Substitutions in a minibinder against PilM

The target was the bacterial pilus assembly protein PilM.

Target sequence: LPMGANTIGILDIGNTMTTLSVMQNGKIIYTREQVFGGKQLTLEIQSRYGLSLEEASRAKKDRSLPDDYEIEVLDPFLDAVVQQAARSLQFFFSSSQFNEIDHILLA

Starting minibinder: MRRELETESRRIANRRGEEHLYRIELVRREDGEEGGLLTFDVRIFRDGELIKTKTITEATEKLAVLLAWAYAFILARRE

A model of the two together, with the target as the first chain:
């Protein structure tokens, strides 16, 4: 049987922290945190569109942003999140006896 | 020759609890690979509709598939 059966990666994108955890049989066996999250997205919205923090936060929730938002701001942010998760998983694989996990979920 | 991978479909609930059926296709790209990395063109479908394409470059096919699902979950939560 492949090592890593019944294991789940859990990606938690908070406002200030993004956390990747690995859970096996309901138990967290690995966690890695990065100082990166929704605040960075809000700051990039502020910077690109000249909005106040409050305006950017509201516009983010309302999805009331210019046509180029998804391509120029959101997609790069999501790419960064996913790339950090990839690096965390690679570190987990290299520092443990696991060589794969079954799934990755969003908390 | 192209190698096409299709994942099993998965139901993912958005923030409002509405479930949609997601499916991912990955096609290994034969160009631009360096350093032992693999590049995949990724297509993400929701209820049969293509909603996103991505290029993913990673050390293994399994990791690329995992990351494609991470992206699908993120997209689902935006809905």
């Amino acid at each position: 049987l492949p090592m890593g059966a019944n294991t789940i990666g859990i990606l938690d994108i908070g406002n200030t922290m993004t956390t990747l955890s690995v859970m096996q049989n309901g138990k967290i066996i690995y966690t890695r945190e990065q100082v990166f999250g929704g605040k960075q997205l809000t700051l990039e919205i502020q910077s690109r569109y000249g909005l106040s923090l409050e305006e950017a936060s509201r516009a983010k929730k309302d999805r009331s942003l210019p046509d180029d938002y998804e391509i120029e701001v959101l997609d790069p942010f999501l790419d960064a999140v996913v790339q950090q998760a990839a690096r965390s998983l690679q570190f987990f694989f290299s520092s443990s006896q696991f060589n794969e996990i079954d799934h990755i979920l969003l908390a | 020759m192209r190698r096409e991978l299709e994942t099993e479909s998965r139901r993912i609930a958005n923030r409002r609890g509405e479930e949609h059926l997601y499916r991912i296709e990955l096609v290994r790209r034969e160009d631009g690979e360096e350093g032992g990395l693999l590049t995949f063109d990724v297509r993400i479908f929701r209820d049969g509709e293509l909603i996103k394409t991505k290029t993913i470059t990673e050390a293994t096919e399994k990791l690329a598939v995992l990351l494609a699902w991470a992206y699908a979950f993120i997209l689902a939560r935006r809905e």

All structures here were modeled, and every effect on binding is a prediction rather than a measurement.

1. The first variant combined p.Ala70Ile and p.Glu79Gln. In the binder's helix, Ala70 rested against target Ile104, while Glu79, in a loop, grazed target Arg63. Predicted affinity increased, and both substitutions were kept. Ile70 reached target Leu11 as well as Ile104, and Gln79 made no lasting contact. Fuller hydrophobic packing may explain the gain, although neither substitution was tested alone.

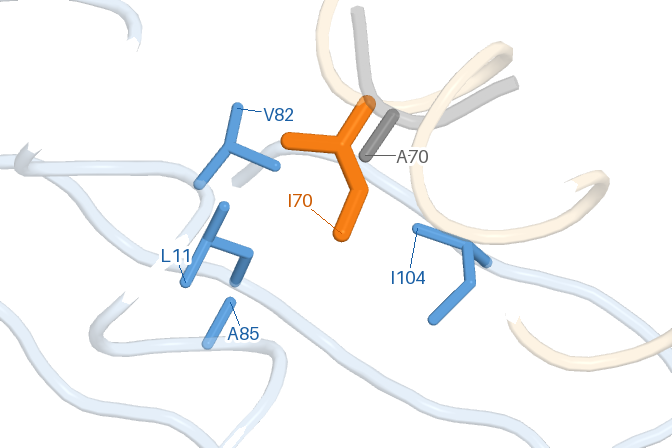
Binder p.Ala70Ile near target Leu11 and Ile104, with the old side chain gray, the new one orange and target residues blue. In every panel, a dashed line is a polar contact in that particular model; some don't hold up in repeat predictions, and the text doesn't count them.

2. The substitution p.Leu75Asp replaced a helix residue that only brushed target Leu78. This variant far outperformed the best design so far in silico and took its place. Asp75 made no steady contact, but binder Leu66 gained target Leu89, Phe73 regained target Leu105, and Arg78 paired with target Glu70. Replacing a little-used hydrophobic side chain perhaps helped the helix settle, an indirect effect.

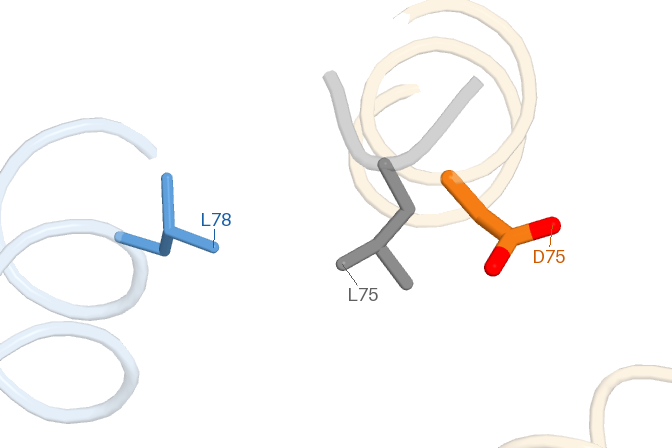
Binder p.Leu75Asp beside target Leu78.

3. Next came p.Leu63Pro, p.Ile74Leu and p.Arg78His, all in the helix. Leu63 had touched target Leu89 and Gln90, Ile74 target Leu78, and Arg78 target Arg63 and Glu70. The variant was predicted to impair binding and was dropped. Pro63 moved to target Phe93, Leu74 added contacts, and His78 lost the Glu70 salt bridge. That loss, or proline straining the helix, may have been responsible.

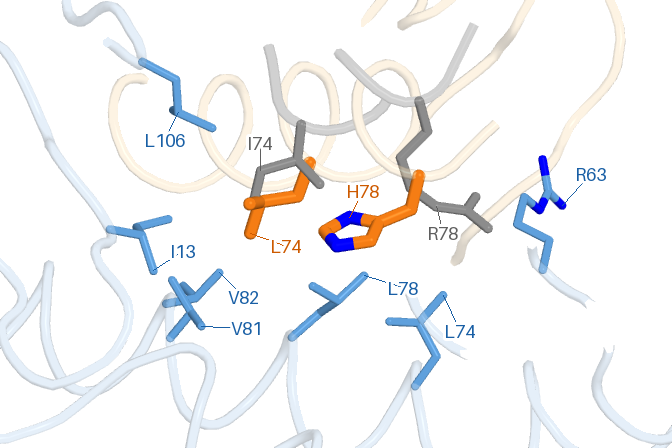
Binder p.Ile74Leu and p.Arg78His near target Arg63, Leu74, Leu78 and Leu106.

4. In the binder's fourth strand, p.Ile51Val shortened a residue with no steady target contact. Predicted affinity was essentially unchanged, and Ile51 stayed. Valine also remained clear of the target, which probably explains the indifference.

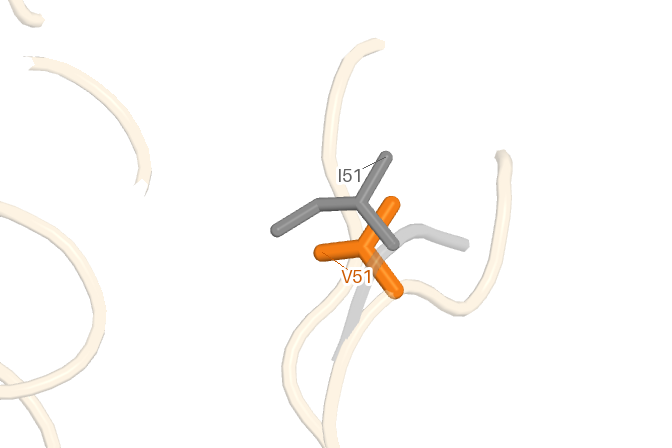
Binder p.Ile51Val, with no target residue close enough to draw.

5. This variant joined p.Glu58Tyr, in the fourth strand, to p.Leu66Ile and p.Ile74Ala. On the target, Glu58 had skimmed Gln83, Ala86 and Gln90; Leu66 had nestled among Leu89, Phe93, Ile101 and Ile104; and Ile74 had met Leu78. It scored far below the best design so far and was discarded. Tyr58 hydrogen-bonded to Gln90 and Ala74 still touched Leu78, but Ile66 lost Leu89 and Phe93. Thinner hydrophobic packing was a plausible cause.

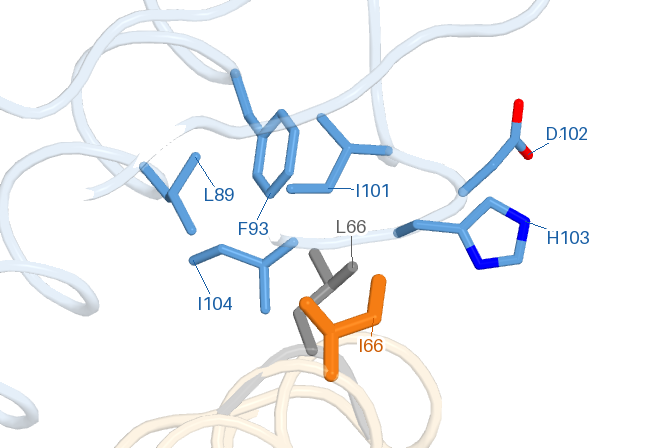
Binder p.Leu66Ile among target Leu89, Phe93, Ile101 and Ile104.

6. The pair p.Lys54Gly and p.Arg77Phe altered two basic residues. Strand residue Lys54 had formed a salt bridge with target Asp79, and helix residue Arg77 had hydrogen-bonded to the backbone of target Leu106 and Ala107. Predicted affinity decreased sharply, so neither was kept. The binder adopted another pose, with Gly54 out of contact and Phe77 against target Gln90 and Phe93. Losing these polar anchors likely freed it to shift.

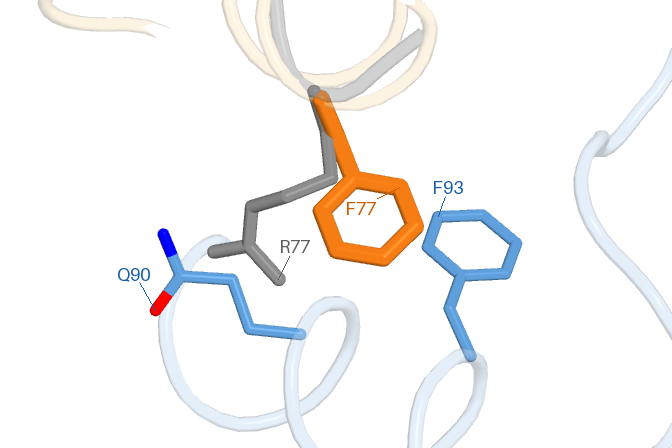
Binder p.Arg77Phe near target Gln90 and Phe93, with the old binder laid onto the new pose.

7. In the first strand, p.Arg10Lys changed a residue lightly touching target His103, Ile104 and Leu105. The variant scored level with the best design so far and was not adopted. Lys10 brushed only His103, suggesting that either basic side chain served at this margin.

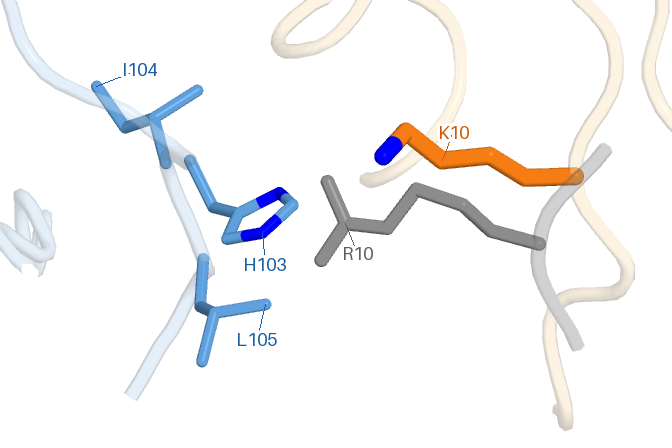
Binder p.Arg10Lys beside target His103, Ile104 and Leu105.

8. The substitutions p.Glu58Lys, p.Leu66Phe and p.Phe73Ile came together. Glu58 had lain loosely near target Gln90, Leu66 in the hydrophobic cluster around target Leu89, and helix residue Phe73 on target Leu105 and Leu106. The variant underperformed badly in silico and was set aside. Lys58 grazed Gln90, Phe66 lost target Phe93, Ile73 shifted to Ile104 and Leu106, and binder Arg77 lost its bond to target Ala107. The reshaped helix face may have fitted less well.

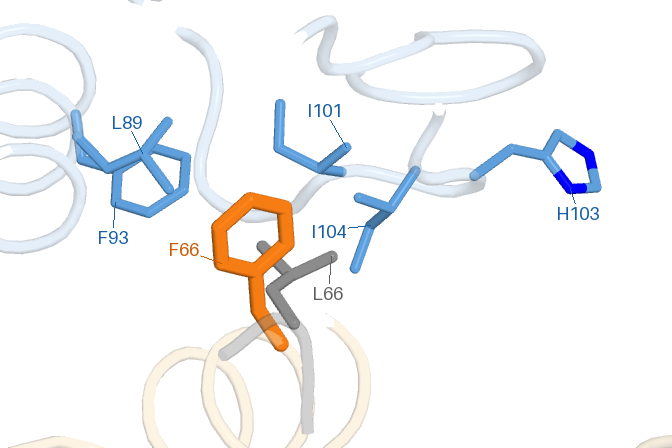
Binder p.Leu66Phe among target Leu89, Phe93, Ile101 and Ile104.

9. With p.Tyr71Phe and p.Arg77Tyr, two hydrogen-bonding helix residues changed. Tyr71 had bonded to target Asp79 and leaned on Val82, while Arg77 had held the backbone of target Leu106 and Ala107. The pair was predicted to impair binding severely and was rejected. In a different pose, Phe71 met target His103 and Ile104, and Tyr77 met Ala86 and Gln90. The lost hydrogen bonds had probably helped orient the helix.

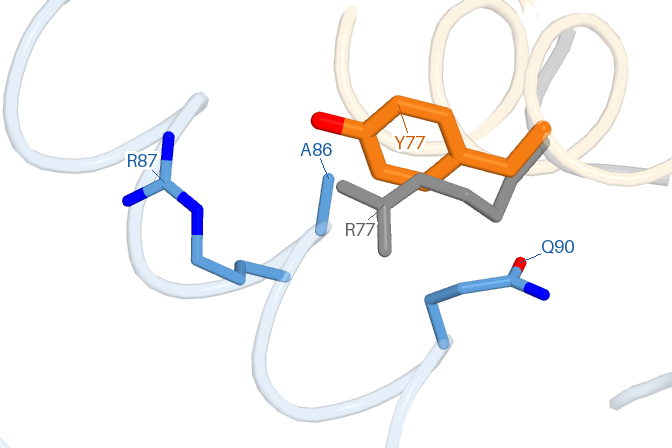
Binder p.Arg77Tyr near target Ala86, Arg87 and Gln90, with the old binder laid onto the new pose.

10. Here p.Ala59Tyr, at a loop residue just reaching target Gln90, accompanied p.Arg77Ile, at the residue bonded to target Leu106 and Ala107. Predicted affinity decreased steeply, and both were abandoned. The complex could not be modeled reliably, so no new contacts could be assigned. Isoleucine's side chain cannot donate hydrogen bonds, though the bulky tyrosine may also have interfered.

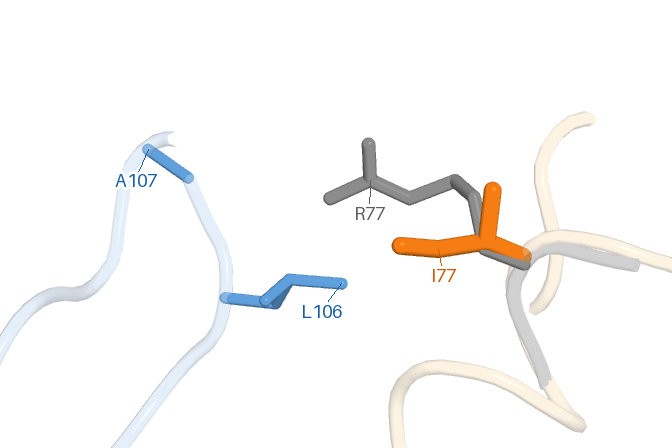
Binder p.Arg77Ile near target Leu106 and Ala107, with the variant laid onto the earlier design's pose.

11. The same loop residue, at the edge of target Gln90, then received p.Ala59Pro alone. Predicted binding hardly moved, and alanine was retained. Pro59 made the same glancing contact, so the loop apparently tolerated a small, rigid residue.

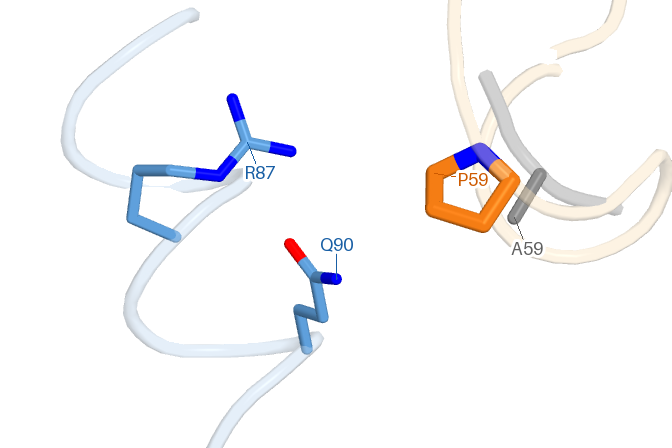
Binder p.Ala59Pro near target Arg87 and Gln90.

12. This variant carried p.Leu5Val and p.Asp31Gly, at loop positions without steady target contact, and p.Phe73Asn, where the ring had covered target Leu105 and Leu106. It was predicted to improve binding and became the best design so far. Asn73 kept Leu106 and hydrogen-bonded to the backbone of target Ile104, although binder Ile70 lost target Leu11. An amide suits an exposed strand edge and may explain the gain, but the loop substitutions, still out of contact, could have contributed.

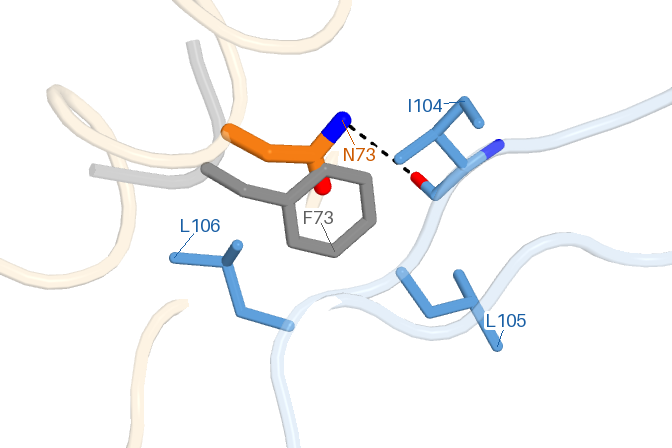
Binder p.Phe73Asn along target Ile104, Leu105 and Leu106.

13. The single substitution p.Tyr71Ala removed the ring that lay on target Val82 and the hydroxyl bonded to target Asp79. The variant scored far below the best design so far, and tyrosine stayed. Ala71 had no lasting target contact. Tyrosine's combination of packing and hydrogen bonding therefore appeared important.

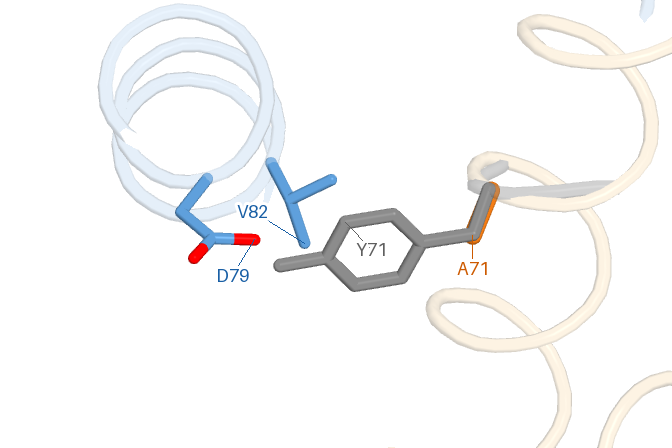
Binder p.Tyr71Ala opposite target Asp79 and Val82.

14. In the helix, p.Ile74Tyr enlarged a residue touching target Leu78 and Leu106. Predicted affinity held roughly steady, and the substitution was not carried forward. Tyr74 additionally reached target Ile13 and Leu74, while binder Arg77 stopped resting on Leu106. The site seemed to have room for a ring, but extra contacts brought no clear benefit.

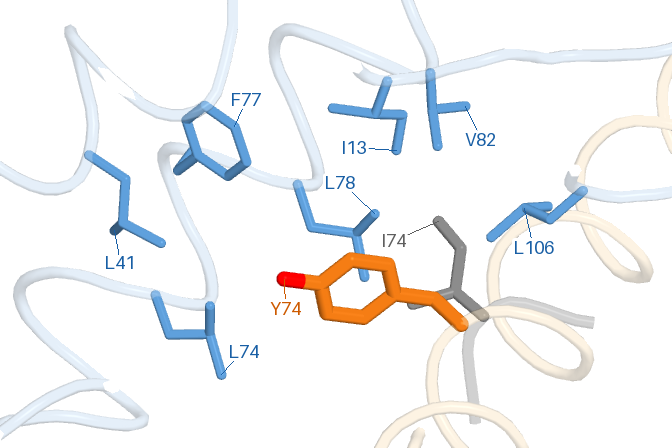
Binder p.Ile74Tyr among target Ile13, Leu74, Leu78 and Leu106.

15. The next variant combined p.Glu58Gln, p.Leu66Lys and p.Arg77Lys. By then Glu58 formed a salt bridge with target Arg87; Leu66 still occupied its hydrophobic cluster, and Arg77 held the target backbone. It underperformed by a wide margin in silico and was dropped. Gln58 bonded to target Gln90, Lys66 left the cluster for target Asp102, and Lys77 touched target Leu106 without the backbone bonds. A charge probably suited the cluster poorly, and lysine seemed unable to replace arginine's branched hydrogen-bond donor.

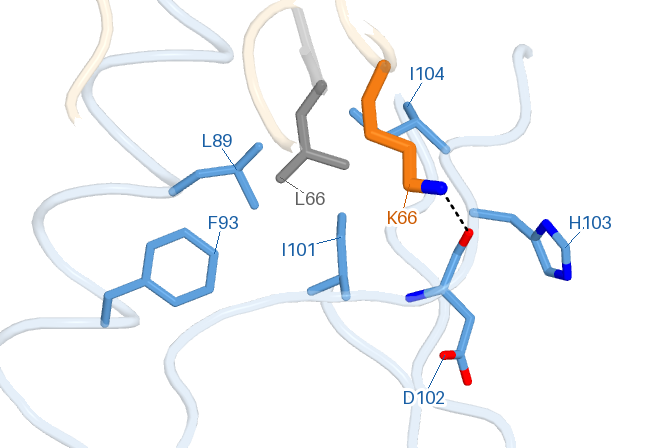
Binder p.Leu66Lys near target Leu89, Phe93, Ile101, Asp102 and Ile104.

16. With p.Leu63Met, a helix residue against target Leu89 and Gln90 became longer and more flexible. The variant performed about as well in silico as the best design so far, which remained in place. Met63 kept both contacts and added target Phe93, suggesting that either hydrophobic side chain sufficed.

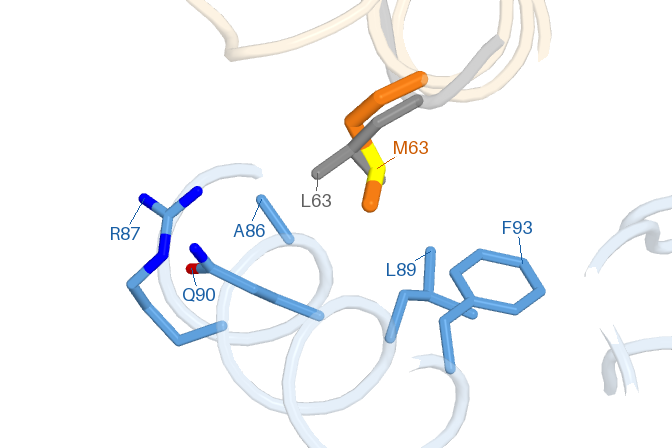
Binder p.Leu63Met near target Leu89, Gln90 and Phe93.

17. The substitutions p.Arg10Asn, p.Leu67Tyr and p.Arg77Ile were made together. Arg10 had bonded to the backbone of target Asp102 and lain on His103, helix residue Leu67 had touched target Val82 and Ala86, and Arg77 had bonded to target Leu106 and Ala107. Predicted affinity decreased greatly, and none was kept. No dependable binding arrangement emerged. Lost backbone bonds or crowding by tyrosine could have been the cause.

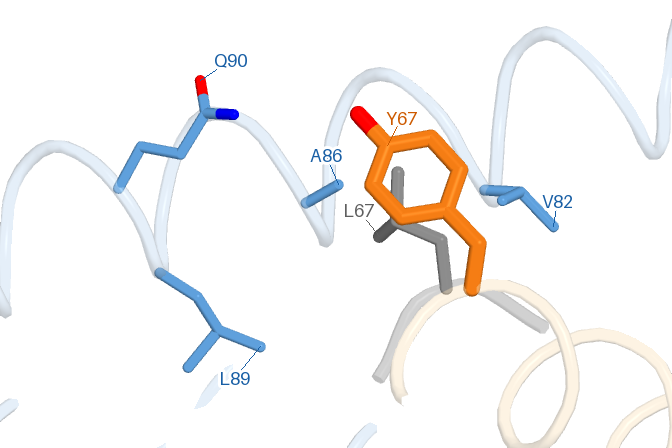
Binder p.Leu67Tyr near target Val82, Ala86, Leu89 and Gln90.

The best design overall was variant 12, carrying p.Leu5Val, p.Asp31Gly, p.Ala70Ile, p.Phe73Asn, p.Leu75Asp and p.Glu79Gln. It far outperformed the starting design in silico, and its interface was modeled with confidence.

Final minibinder: MRREVETESRRIANRRGEEHLYRIELVRREGGEEGGLLTFDVRIFRDGELIKTKTITEATEKLAVLLAWIYANIDARRQ

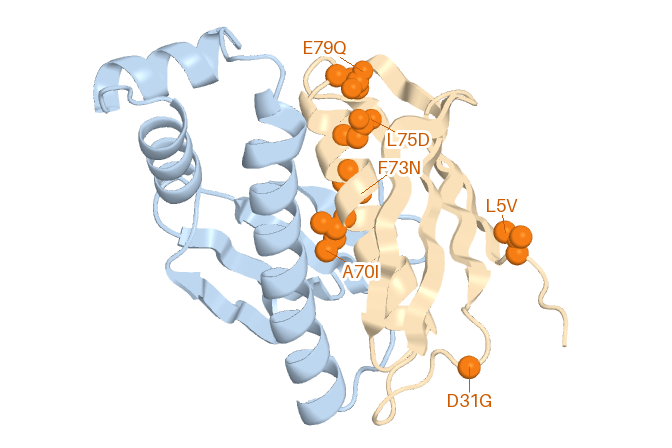
The final complex, with the target pale blue, the binder pale orange and side chains differing from the start as orange spheres.

Against PilM, the predictions favored a binder helix with a hydrophobic face: leucine or methionine at 63, leucine at 66 and 67, isoleucine at 70, and isoleucine or tyrosine at 74. These covered target Leu78, Val82, Ala86, Leu89, Phe93, Ile101, Ile104 and Leu106. Position 75, which hardly met the target, did much better as aspartate than leucine.

They also favored polar anchors around that face: binder Tyr71 bonded to target Asp79, and Asn73 and Arg77 bonded to the target backbone at Ile104, Leu106 and Ala107. Binder Lys52, Lys54, Glu58 and Arg78 added salt bridges with target Asp75, Asp79, Arg87 and Glu70, though their separate worth was untested. The clearest thing to avoid was truncating Tyr71. Every variant replacing Leu66 or Arg77 also fared far worse in the predictions, although always alongside other substitutions.